The target is a bacterial carbonic anhydrase: MSEHQCDALVVCCIDFRFQKYIRDWTDKNLTGKNYDLIGFAGSTKDLDMVLKQIEISVKLHEIKQIVLIHHEDCGAYGVESMPERHAQDLKKAKQEINTKYPEVRVYLYYLHLDGRFEQII

The starting antibody Fv, numbered sequentially along each chain: VH: EVQLVESGAEVKKPGSSVKVSCKASGYTFTDDDIHWVRQAPGQGLEWMGGIDLFDRETYYAQKFQGRVTITADESTSTAYMELSSLRSEDTAVYYCARLSVDKRGTIDVWGQGTTVTVSS VL: QSALTQPASVSGSLGQSVTISCTGTSSDVGKKRRISWYQQHPGKAPNLMIYENKRAPGVSNRFSGSKSGNTASLTISGLQAEDEADYYCSSLGKHRQYVFGGGTKLTVL

None of these binders has been made or tested, so every structure and binding effect here is a prediction.

The first trial is VL H95->N in CDR-L3. The histidine hydrogen-bonds to target T99, and its backbone pairs with that of target N98. If we introduce this mutation, we see steady predicted binding. Asparagine keeps the T99 bond but loses the backbone pairing, which therefore looks dispensable. The starting Fv remains the reference, the design on which we build and against which we compare.

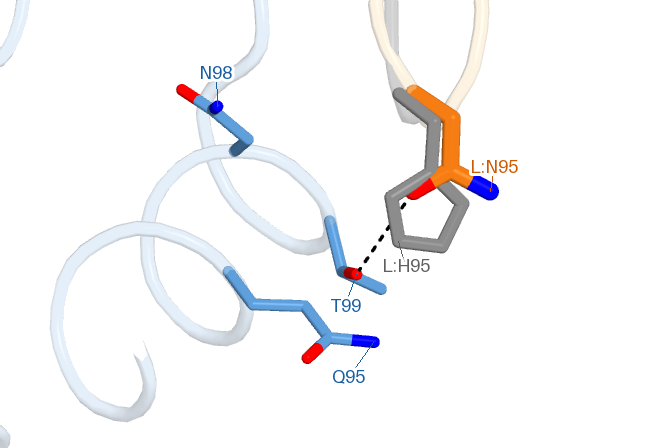
VL H95->N with target Q95, N98 and T99; the old side chain is gray, the new one orange and the target blue. Dashes in these pictures mark polar contacts in a single prediction; the text follows the consensus of the predictions, so the two can differ.

Next, VL R33->D reverses a CDR-L1 charge that only grazes target T99, K100 and P102. The predicted outcome is no change, so the reference stays. The aspartate has no lasting partner, and VH R104 loses its hydrogen bond to the target E62 backbone, apparently at little cost.

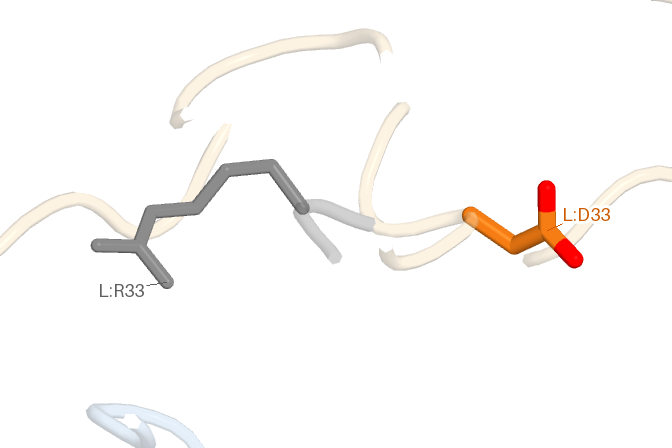
VL R33->D, with the old binder overlaid on the new pose and no target residue close enough to draw.

VH V101->F enlarges a CDR-H3 residue that rests against target R105. This variant is predicted to be a better binder and becomes the reference. The ring covers both target E103 and R105, plausibly burying more of their aliphatic stems than valine can. Elsewhere, the VH D31 backbone gains a hydrogen bond to target R105 and VH F54 reaches target Q119, while VH D52 and D55 let go of target Y107.

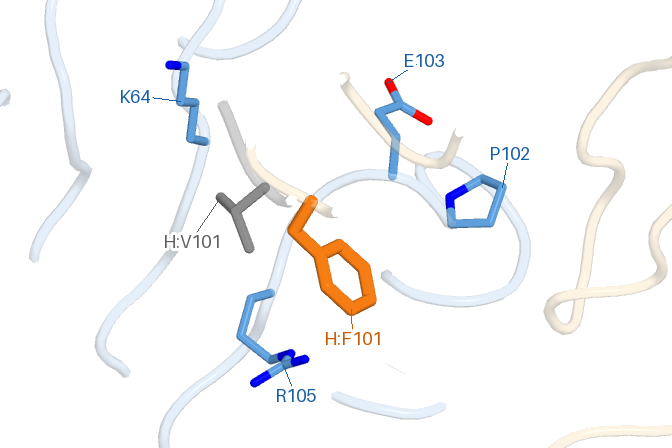
VH V101->F with target K64, P102, E103 and R105.

VL K94->L replaces a CDR-L3 lysine lying against target T99. Following this mutation, the Fv is predicted to bind far more weakly, and we keep the lysine. The variant cannot be placed reliably on the target, so there are no contacts to explain the drop.

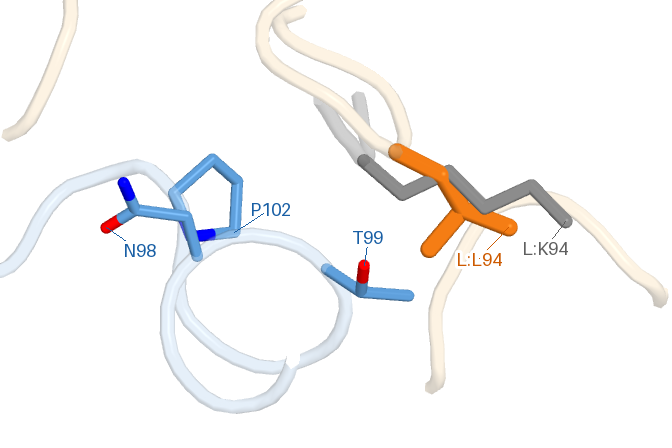
VL K94->L with target N98, T99 and P102.

VL D28->Q removes a CDR-L1 charge with no stable target contact. With glutamine there, modelled binding holds steady and the reference is unchanged. The new residue also stays off the target, which probably explains the indifference, although VL K32 now sits near the like-charged target K59.

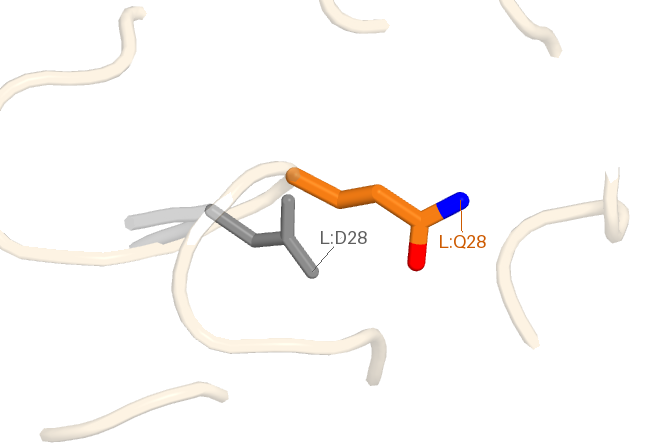
VL D28->Q, with no target residue within drawing range.

VL R96->Y changes a CDR-L3 arginine that hydrogen-bonds to the target P102 backbone while sitting close to another positive charge, target R105. The computed outcome is a loss, so arginine stays. Tyrosine does lie against target R105, but the pose shifts. VH D52 regains target Y107 and VH F54 trades target Q119 for L30, while the VH D31 bond to target R105 and the VH D55 salt bridge to target K94 disappear. The rearrangement seems to cost more than relieving the repulsion saves.

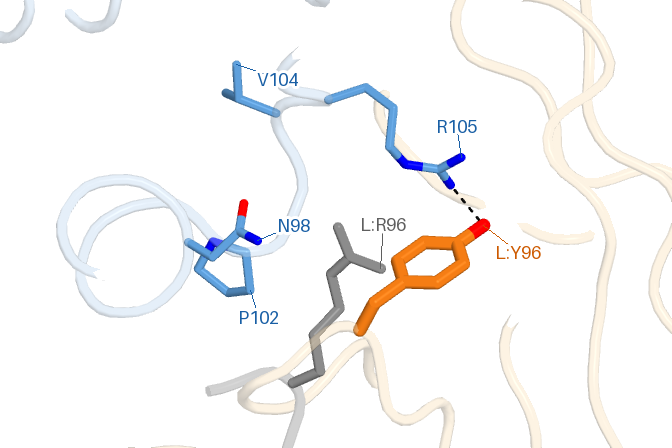
VL R96->Y with target N98, P102, V104 and R105.

In CDR-H2, VH F54->L swaps out a ring that touches target Y107 and Q119. The variant is modelled as a better binder and takes over as the reference. Leucine nestles against target R105 and Y107. VH F101 now reaches target V104, VH D102 forms a salt bridge with target K64, and VL R96 hydrogen-bonds to target N98, though VL H95 loses its bond to target T99. Perhaps the smaller hydrophobe lets the other loops settle better.

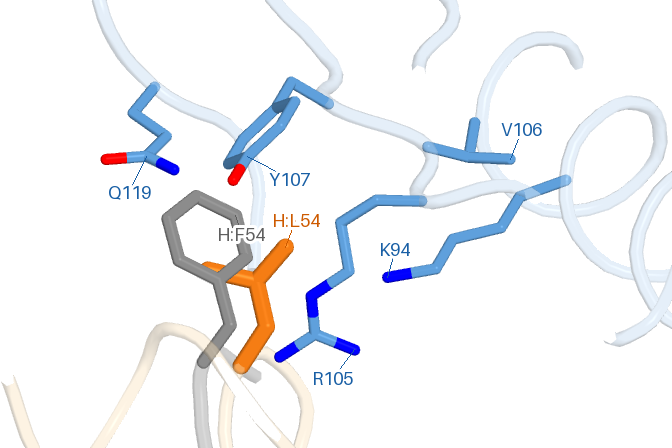
VH F54->L with target K94, R105, V106, Y107 and Q119.

VL L92->K puts a charge where CDR-L3 leans on target P102 and E103. After this mutation, the Fv is expected to bind more weakly, so leucine is retained. Lysine touches target E103 without forming a salt bridge and gives up target P102. Several VH contacts also reshuffle, with VH D102 losing its backbone hydrogen bond to target K64. Lost nonpolar contact with the proline is a likely contributor.

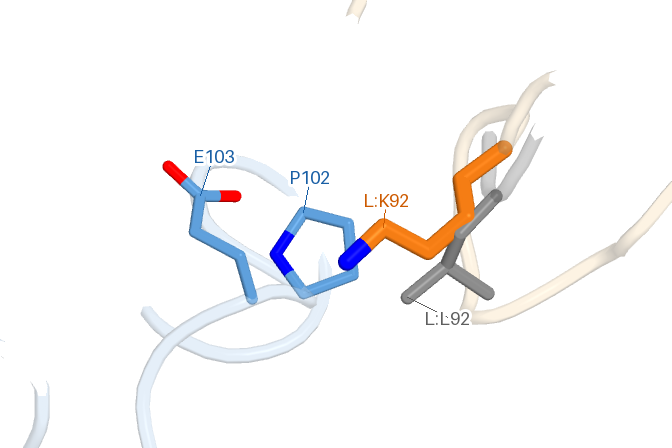
VL L92->K with target P102 and E103.

VH D102->E lengthens the CDR-H3 acid that holds target K64 through a salt bridge and a backbone hydrogen bond. If we make this swap, predicted binding is about the same, and the reference stands. Glutamate keeps the salt bridge and exchanges the backbone bond for packing against the lysine, seemingly an even trade.

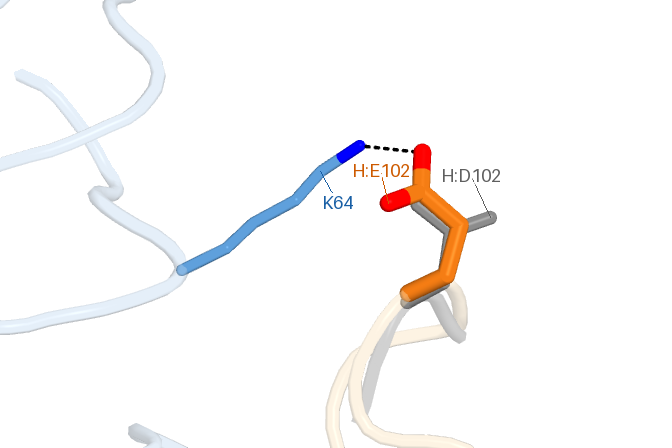
VH D102->E with target K64.

VH D102->Q takes the charge off that same partner of target K64. The predicted result is no real change, and aspartate stays. Glutamine only brushes the lysine, which suggests the salt bridge adds little, as is common for ion pairs exposed to water.

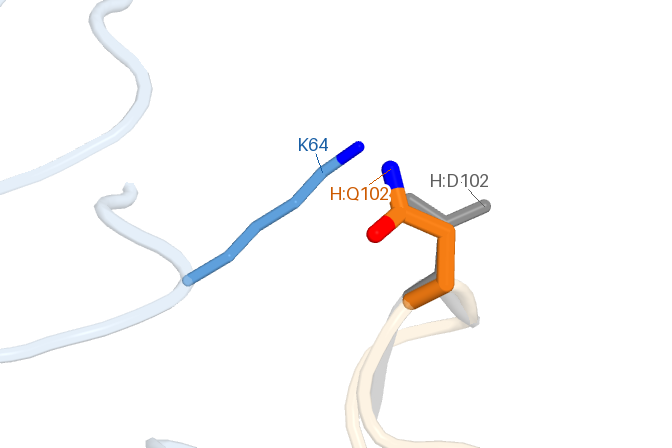
VH D102->Q with target K64.

VL K94->Y revisits a lysine that, in the current reference, only skims target P102 and T99. The variant is predicted to be as good a binder as the reference and is not carried forward. Tyrosine rests on target K100. A positive charge thus seems unnecessary here, and the leucine result may reflect its shape, its lack of a polar tip or the earlier background.

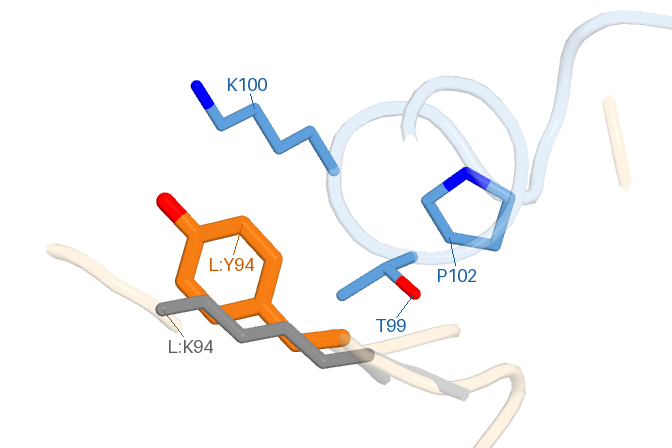
VL K94->Y with target T99, K100 and P102.

VH D55->Y replaces the CDR-H2 aspartate that forms a salt bridge with target K94. Following this mutation, the Fv is predicted to bind more strongly, giving a new reference. Tyrosine fits against target K94, L108 and I121 and hydrogen-bonds to the target V106 backbone. VH E57 picks up the salt bridge to target K94 and a hydrogen bond to target Q95, and VH L54 reaches target I121, while VH D33 loses its salt bridge to target R105. The gain probably comes from covering a nonpolar patch while a neighbor takes over the charge pairing.

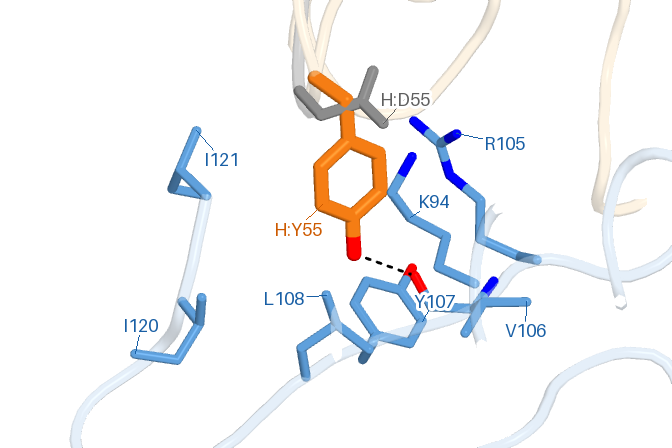
VH D55->Y with target K94, V106, Y107, L108 and I121.

VL G93->R adds a long side chain where CDR-L3 makes only glancing contact with target P102. Introducing it leaves modelled binding steady, so the reference keeps glycine. Arginine engages the proline no further, and VL R34 loses a salt bridge to target E62 without evident penalty.

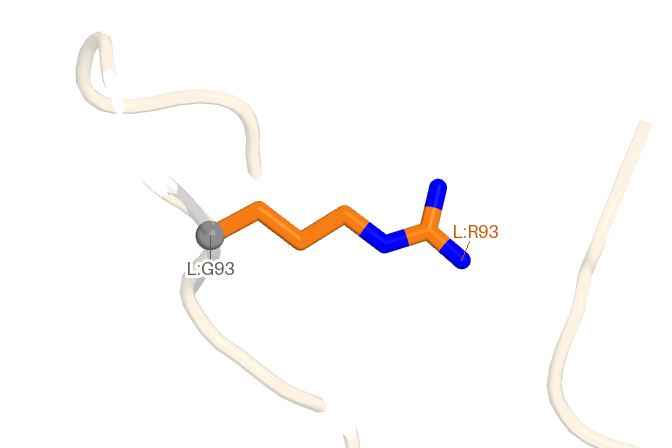
VL G93->R, with no target residue near enough to show.

VH K103->L alters a CDR-H3 lysine that has no persistent target contact. The computed outcome is no change, and the reference stays. Leucine finds no partner either, so this position probably contributes little directly. The salt bridge from VL R34 to target E62 again drops out.

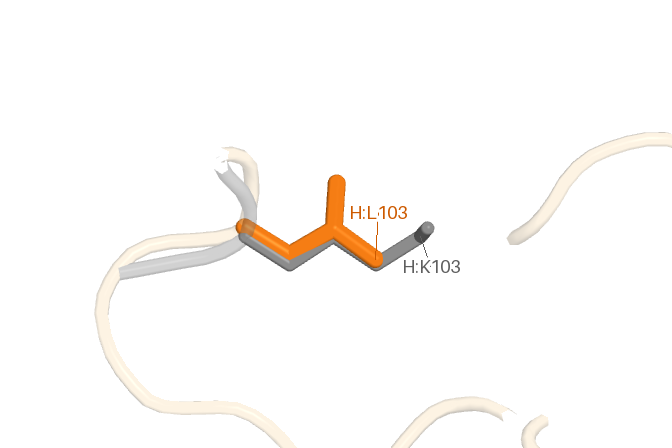
VH K103->L, with no target residue close enough to appear.

The best design overall is VH F54->L/D55->Y/V101->F, with a confidently modelled interface and far better predicted binding than the start: VH: EVQLVESGAEVKKPGSSVKVSCKASGYTFTDDDIHWVRQAPGQGLEWMGGIDLLYRETYYAQKFQGRVTITADESTSTAYMELSSLRSEDTAVYYCARLSFDKRGTIDVWGQGTTVTVSS VL: QSALTQPASVSGSLGQSVTISCTGTSSDVGKKRRISWYQQHPGKAPNLMIYENKRAPGVSNRFSGSKSGNTASLTISGLQAEDEADYYCSSLGKHRQYVFGGGTKLTVL

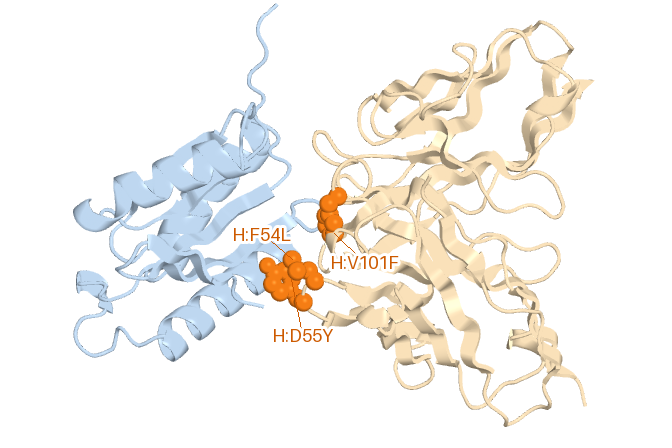
The whole final complex, with the target pale blue, the binder pale orange and the mutated side chains as orange spheres.

For this target, the predictions favor well-fitted packing along its E103 to L108 stretch and the nearby I121. That means an aromatic ring at VH 101, leucine over phenylalanine at VH 54, and a tyrosine at VH 55 that both packs and bonds to the backbone, with VH E57 alongside to pair with target K94. Around target P102, they favor keeping the nonpolar VL L92 and the arginine at VL 96. VH 102 and VL 95 tolerate similar polar residues, and mutations at positions with little target contact bring no predicted gain.

Avoid leucine at VL 94, lysine at VL 92 and tyrosine at VL 96. Be wary, too, of reasoning from charge alone: adding an opposite charge beside target E103 and removing a like charge beside target R105 both weaken predicted binding.